Design review of a nanobody against a DUF2383 domain-containing protein

A leucine near the target's C-terminus is the landmark of this site, offering a hydrophobic spot among largely polar and charged helices. The target is a DUF2383 domain-containing protein from Methanosarcina, possibly one domain of it, and the binder is a nanobody (VHH). All structures and binding effects here are computed, and none is measured.

Target sequence: MTEDMDRIALEGQIKNIQTLIELDEEDIKGYTEDLATQNITEGPHYDETMEIIREKKIHLGELYKKLEILKDETLSSKERILRSLRVC

Starting nanobody: QVQLQESGGGLVQAGGSLRLSCVASGRTISYAIFVWFRQAPGKERKFVAAIDRDSTDYAESVKGRFTISRDNAKNTVHLQMNSLKPEDTAVYYCHSARRYSGLEYWGKGTQVTVSS

Folding the sequences together gives this model.
């Protein structure tokens, strides 16, 4: 029973991280296309938009680190959950 | 909606002790995982300790000195910090993730300063 509950929790954690990854990827794509379609390559608007993209790429890197741990088949479900939360 | 409120920080001399508390409002903590992180000025936020039901985990630098525990009846998680060292000086953050949805919450942090 405890092992089954840990596996259920693990699947929920994975789905959550995958959703967050998709949202960040969609945002990065959208901001990038906005700059391209308006031919914005410099200035305050460009700088602000590039900072948003940079922050999302950093967060995306953290999410991929969490996902790697959650999918590590050498770890138990409980270990995957706990270790993934070490990543801030 | 879950809110996390930390308390118990302060100034203490090396070798002293502090007990941090994190109160979760609105929902039972029995289905949440709690993590303490700390962040020293100019440094990255670092893992300190975690608790998931009866399982605990600790950073190597705090093993044997710090103890994480929880009181489900009071929706509170504690970090007992003993044998404090100047390198333990940091803002300590309470973090929670719901076990089954992964939904995360952060506290605002509480300052711990250890003087030599």
């Amino acid at each position: 029973m405890t092992e089954d509950m840990d596996r259920i929790a693990l699947e929920g954690q994975i789905k959550n991280i995958q959703t967050l990854i998709e949202l960040d990827e969609e945002d990065i794509k959208g901001y990038t296309e906005d700059l391209a379609t308006q031919n914005i390559t410099e200035g305050p608007h460009y700088d602000e938009t590039m900072e948003i993209i940079r922050e999302k790429k950093i967060h995306l890197g953290e999410l991929y680190k969490k996902l790697e741990i959650l999918k590590d088949e050498t770890l138990s479900s409980k270990e995957r959950i706990l270790r993934s939360l070490r990543v801030c | 909606q879950v809110q996390l409120q930390e308390s118990g920080g302060g100034l203490v001399q090396a070798g002293g002790s502090l007990r941090l508390s994190c109160v979760a409002s609105g929902r039972t903590i029995s289905y949440a995982i709690f993590v303490w992180f700390r962040q020293a000025p100019g440094k990255e936020r670092k893992f300190v300790a975690a608790i998931d039901r009866d399982s605990t985990d600790y950073a190597e630098s705090v093993k044997g000195r710090f103890t994480i525990s929880r009181d489900n009846a009071k929706n509170t998680v504690h970090l007992q910090m003993n044998s404090l060292k100047p390198e333990d000086t940091a803002v300590y953050y309470c973090h929670s993730a719901r076990r089954y949805s992964g939904l995360e919450y952060w506290g605002k942090g509480t300052q711990v300063t250890v003087s030599s």

Numbering runs sequentially along each chain and follows no antibody scheme. In the starting model, binder I33 and V35 of CDR1 and A97 of CDR3 meet that leucine, target L85, while framework F37, R45 and F47 cover target R86 and C88. CDR2 reaches target K78, L82 and R86. CDR3 follows the target's first helix from M5 to N16, and its E104 pairs with target K66. Each variant is compared with the incumbent, the best design up to that point.

G102T, in CDR3, is predicted to be strongly harmful. The binder's glycine makes a backbone hydrogen bond to target N16, and with threonine the complex can no longer be modelled reliably. A branched side chain may crowd the helix or disfavor a backbone shape that glycine adopts easily.

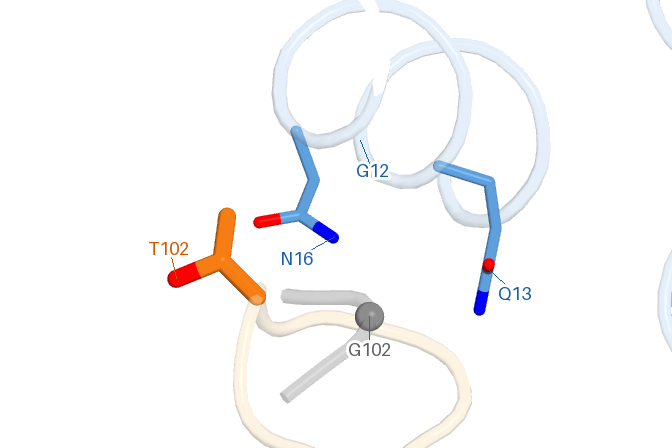
G102T is laid onto the earlier pose near target G12, Q13 and N16, with the old side chain gray, the new one orange and target residues blue. Throughout, dashed lines are the polar contacts of just the one model drawn; the description keeps to bonds found in a majority of the models.

G102K is also predicted to be very harmful, and again no dependable binding arrangement emerges. Lysine is unbranched and flexible, so branching alone is unlikely to be the problem. The starting design remains the incumbent.

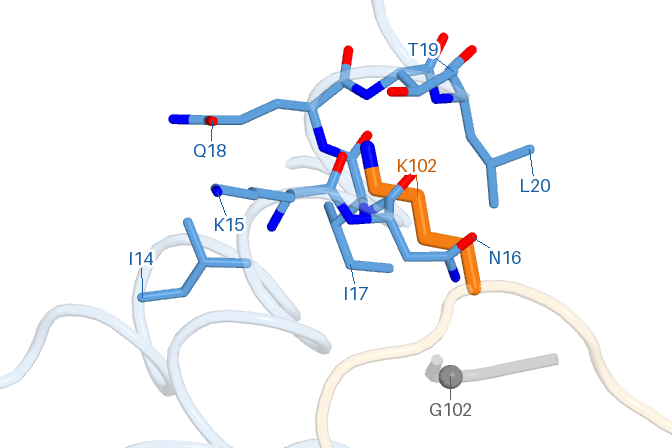
G102K is laid onto the earlier pose beside target K15, N16, T19 and L20.

S55D, in CDR2, is predicted to be helpful and is carried forward. Serine only rests against target K78, whereas aspartate keeps that contact and adds a salt bridge. Binder R53 also gains a salt bridge with target D6. Better charge pairing along this edge may contribute, although the two effects cannot be separated here.

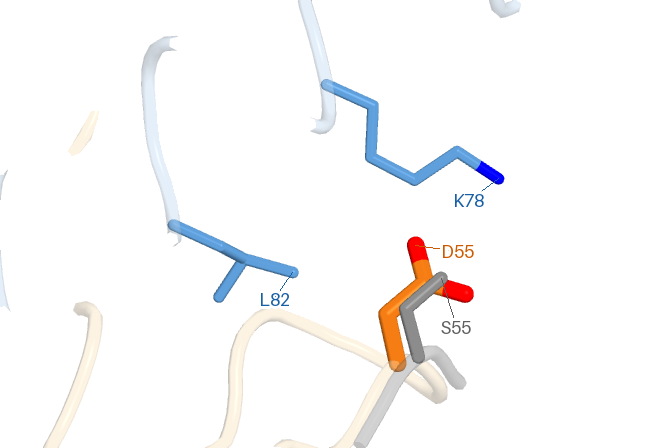
S55D is shown with target K78 and L82.

R99M, in CDR3, is predicted to be severely harmful. The arginine pairs with target D6, lies against A9 and hydrogen-bonds through its backbone to Q13. Methionine offers a long chain without the charged tip, and the model finds no trustworthy placement for the binder. Losing the D6 pairing may matter in this incumbent, but that does not establish a general need for arginine.

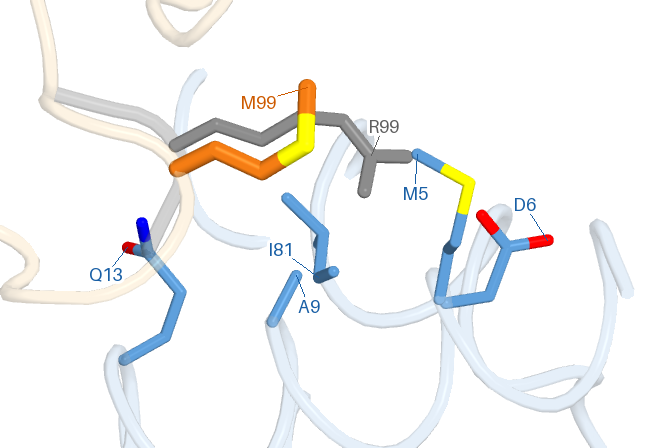
R99M is shown with target M5, D6, A9, Q13 and I81.

The CDR3 replacement A97E is predicted to be helpful and joins S55D in the incumbent. Alanine only grazes target L85, while the longer, acidic glutamate forms a salt bridge with target K66. Binder F47 and A50 now settle against L85 and D55 against L82, although binder R98 loses its backbone hydrogen bond to Q13. The new charge pair and the fuller hydrophobic cover plausibly outweigh that loss.

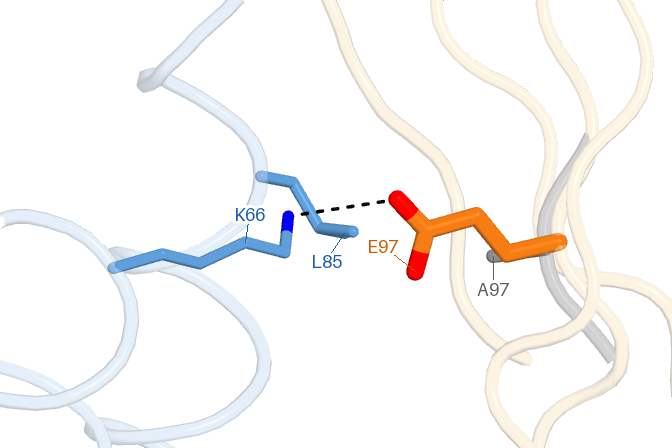
A97E is shown with target K66 and L85.

S101E, further along CDR3, is predicted to be helpful too, and is kept. Its own contacts do not explain why: serine brushes target G12 and N16, and glutamate brushes only N16. The interface shifts around it, with binder E97 gaining a hydrogen bond to target Q13 and binder R53 one to the backbone of M5. Meanwhile binder R99 gives up its D6 salt bridge and Q13 backbone bond, R45 leaves C88, and D55 comes close to the like-charged D6. The benefit may therefore be indirect, through how the loop sits.

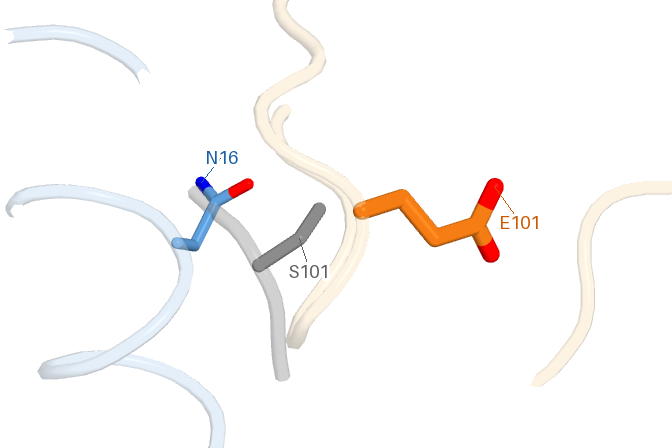
S101E is shown near target N16, with the old binder laid onto the new pose.

Y100D is predicted to be harmless, with no gain, so the incumbent stays. In the current pose this CDR3 tyrosine lies across target E11, G12 and K15 and shares a backbone-to-backbone hydrogen bond with G12. Aspartate retains only the contact and bond with G12, and binder R99 loses its hydrogen bond to the backbone of A9. The main chain seems to matter more here than the ring.

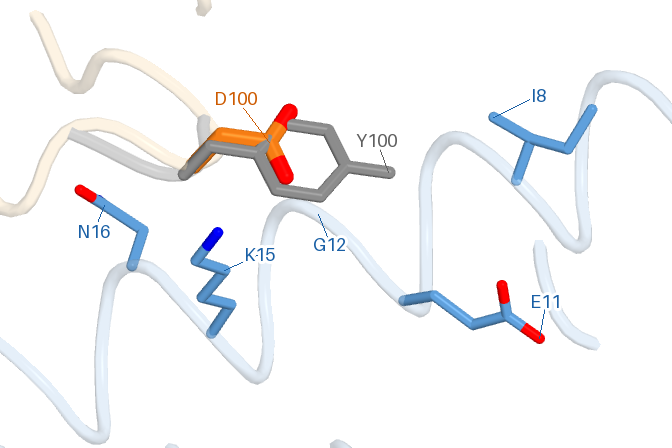
Y100D is shown with target I8, E11, G12, K15 and N16.

In CDR2, D57Q is predicted to be highly harmful. Aspartate forms a salt bridge with target R86, while neutral glutamine hydrogen-bonds to R86 and E79 and touches L82. Binder D52 gains contact with L82, E97 meets L85 and R99 recovers its pairing with D6. However, binder F47 and A50 come away from L85, and R53 loses its bond to M5. The new contacts apparently cannot make up for the lost charge pair and the disturbed cover on L85.

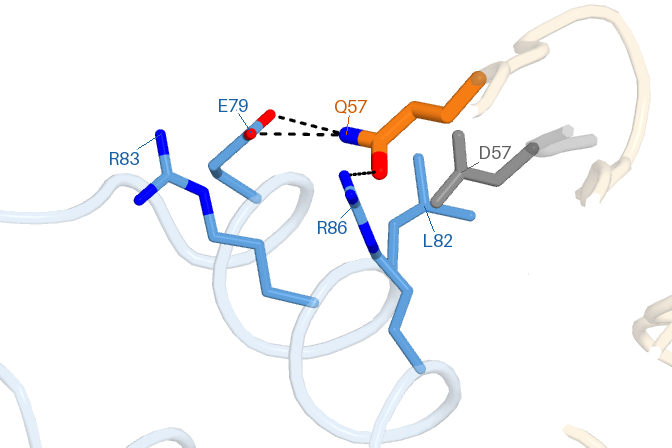
D57Q is shown with target E79, L82, R83 and R86.

L103F, in CDR3, is predicted to be harmless but no improvement, and leucine stays. Both residues hydrogen-bond to target N16 through the backbone, which probably explains why the larger side chain changes little.

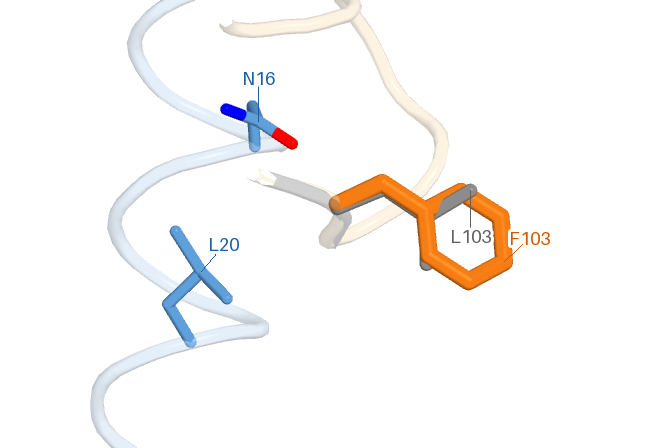
L103F is shown with target N16 and L20.

For G102Y, the predicted effect is strongly harmful. Tyrosine keeps the backbone bond to target N16 and adds contact with K15, N16 and T19, but its neighbors pay for this. Binder R98 loses its own backbone bond to N16, and Y100 loses both its contact with E11 and its backbone bond with G12. Making room for the ring appears to displace the loop from the helix.

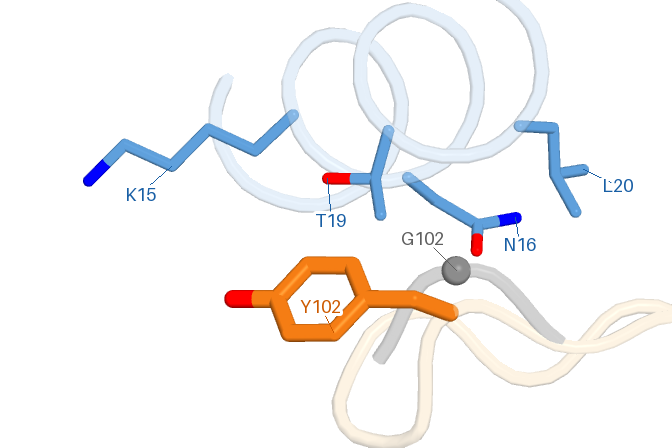
G102Y is shown with target K15, N16, T19 and L20.

R99Y is predicted to be harmless, without displacing the incumbent. The arginine now lies along target A9, G12 and Q13 and hydrogen-bonds to the backbone of A9. Tyrosine covers the same residues without that bond, and binder R98 loses its backbone bond to N16. With the D6 pairing already gone, positive charge seems unnecessary, and a broad ring can serve against this stretch of small residues.

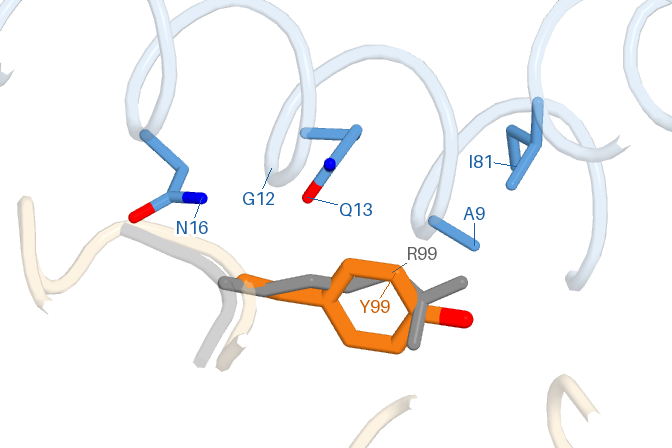
R99Y is shown with target A9, G12, Q13, N16 and I81.

Y58W, in CDR2, is predicted to be neutral and is not adopted. Either residue reaches target R86 through a backbone hydrogen bond, so the larger ring adds no contact.

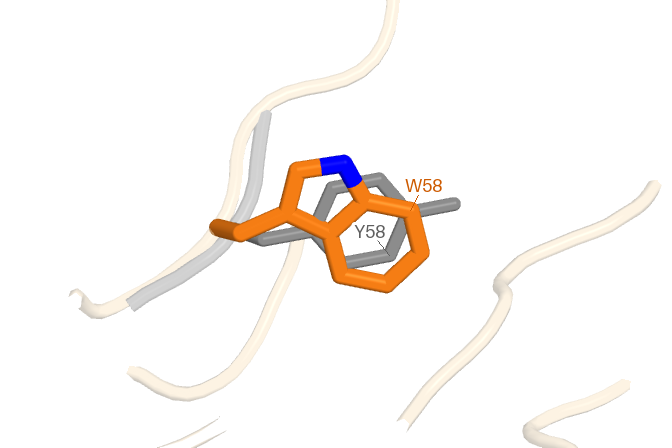
Y58W is shown with no target residue close enough to be drawn.

R99H is predicted to be harmful. Like tyrosine, histidine touches target A9, G12 and Q13 without the hydrogen bond to A9, so that loss alone cannot explain the difference. Here binder Y100 also leaves E11 and K15. The smaller ring may support the loop less well, but Y100D sheds those same contacts harmlessly, so the cause remains uncertain.

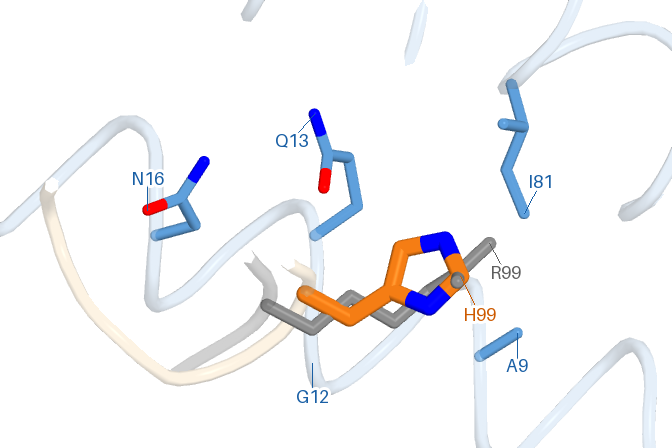
R99H is shown with target A9, G12, Q13, N16 and I81.

The CDR2 replacement R53T is predicted to be harmless, and the incumbent is unchanged. Arginine pairs with target D6 and hydrogen-bonds to the backbone of M5, whereas threonine makes no lasting contact. Binder D55 is no longer close to D6, and F37 gains contact with target V87. These changes may offset the loss, or the arginine's bonds may simply be worth little.

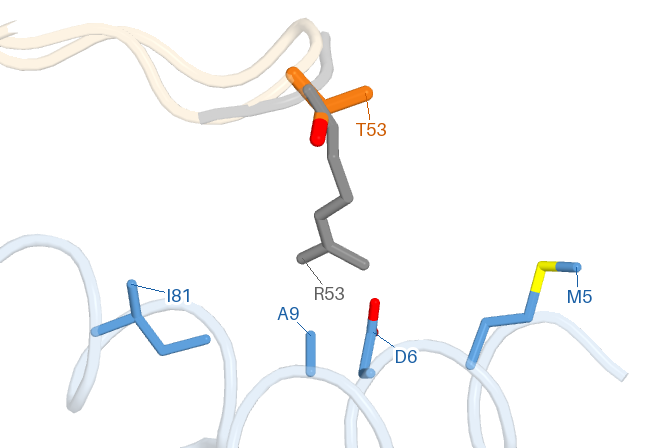
R53T is shown with target M5, D6, A9 and I81.

With D55N, the predicted effect is neutral, so aspartate is retained. Asparagine still rests against target K78 and L82, but removes both the salt bridge with K78 and the like-charge approach to D6. Attraction and repulsion may roughly cancel in this pose, and the salt bridge may not be the whole reason for the earlier gain from S55D.

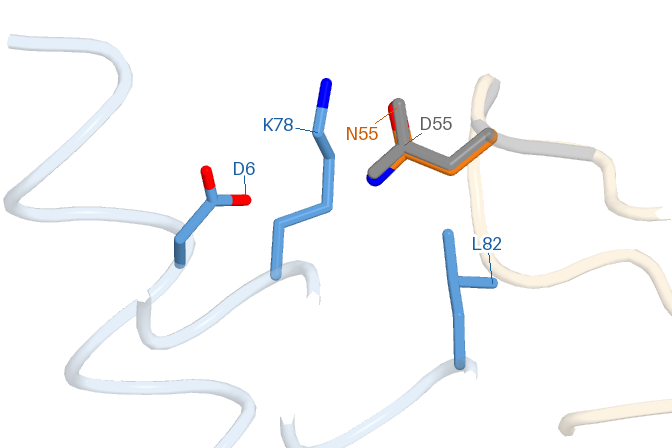
D55N is shown with target D6, K78 and L82.

G102R is predicted to be severely harmful. Arginine reaches target T19 but forfeits the glycine's backbone bond to N16. As with tyrosine, binder R98 loses its bond to N16, and Y100 its hold on E11 and its backbone bond with G12. Polar, charged and aromatic replacements all fare badly here, which suggests that the loop depends on glycine's small size or backbone freedom.

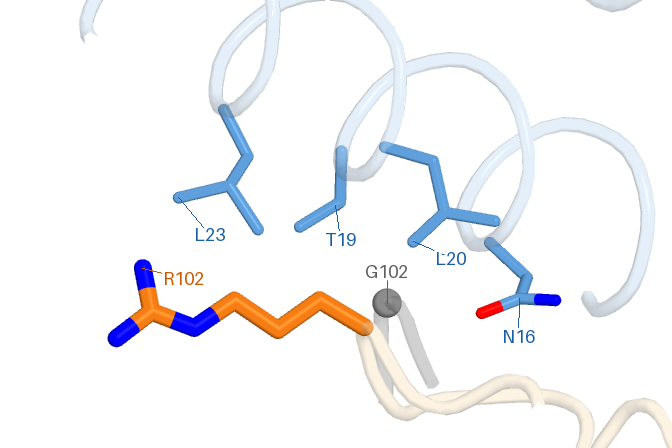
G102R is shown with target N16, T19, L20 and L23.

E97Y is predicted to be very harmful. Glutamate hydrogen-bonds to target Q13 and pairs with K66, and with tyrosine the binder has no reliable modelled position. Since the small, neutral alanine still allows a complex, the ring's bulk probably adds to the cost of losing the charge.

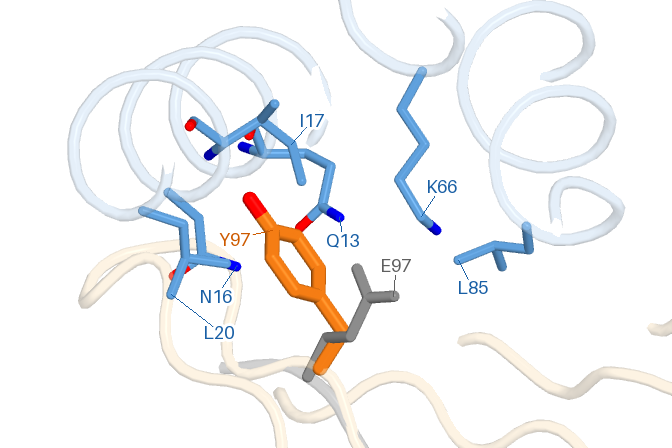
E97Y is laid onto the earlier pose among target Q13, N16, I17, L20, K66 and L85.

Y58P is predicted to be harmless and is not carried forward. The backbone bond to target R86 survives, consistent with a bond through the carbonyl, since proline has no amide hydrogen. Binder R53 loses its bond to M5 and D55 its contact with L82, at no evident cost.

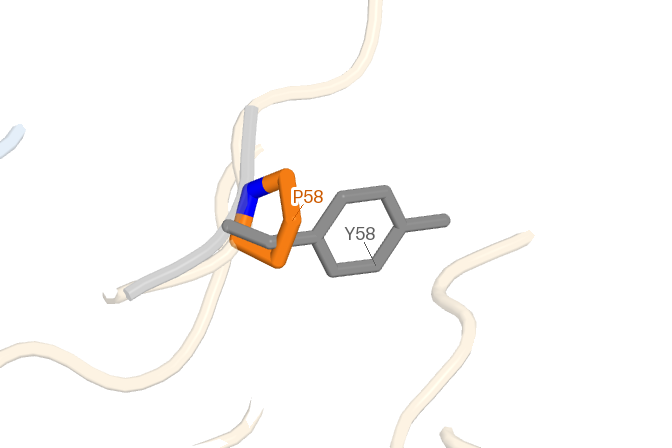
Y58P is shown with no target residue close enough to be drawn.

The best design overall is S55D/A97E/S101E, whose predicted binding is far better than that of the start and whose interface is modelled with confidence.

Final nanobody: QVQLQESGGGLVQAGGSLRLSCVASGRTISYAIFVWFRQAPGKERKFVAAIDRDDTDYAESVKGRFTISRDNAKNTVHLQMNSLKPEDTAVYYCHSERRYEGLEYWGKGTQVTVSS

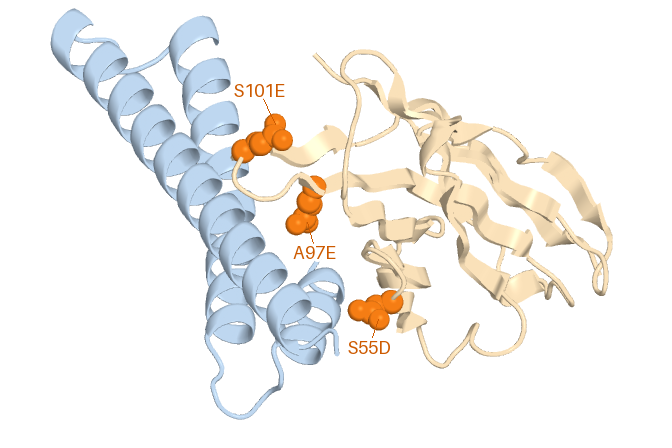
The whole final complex is shown with the target pale blue, the binder pale orange and the side chains that differ from the start as orange spheres.

The predictions favor a binder that covers the target's hydrophobic spot and meets the nearby basic residues with acids. Binder I33, V35, F47 and A50 surround target L85, though none of them is varied here. The clearest charge preferences are aspartate at binder position 57 for target R86 and glutamate at 97 for K66 and Q13. Position 55 takes aspartate or asparagine against K78 and L82, and glutamate is favored over serine at 101 for reasons its contacts leave open.

Along the target's first helix, the predictions favor a close-lying CDR3 with backbone hydrogen bonds to G12 and N16, glycine at binder position 102, and arginine or tyrosine at 99. Binder positions 53, 58, 100 and 103 tolerate the replacements tried, one at a time, without gain. The changes to avoid are a side chain at 102, a bulky ring at 97, neutral glutamine at 57, and histidine or, at least in the earlier pose, methionine at 99.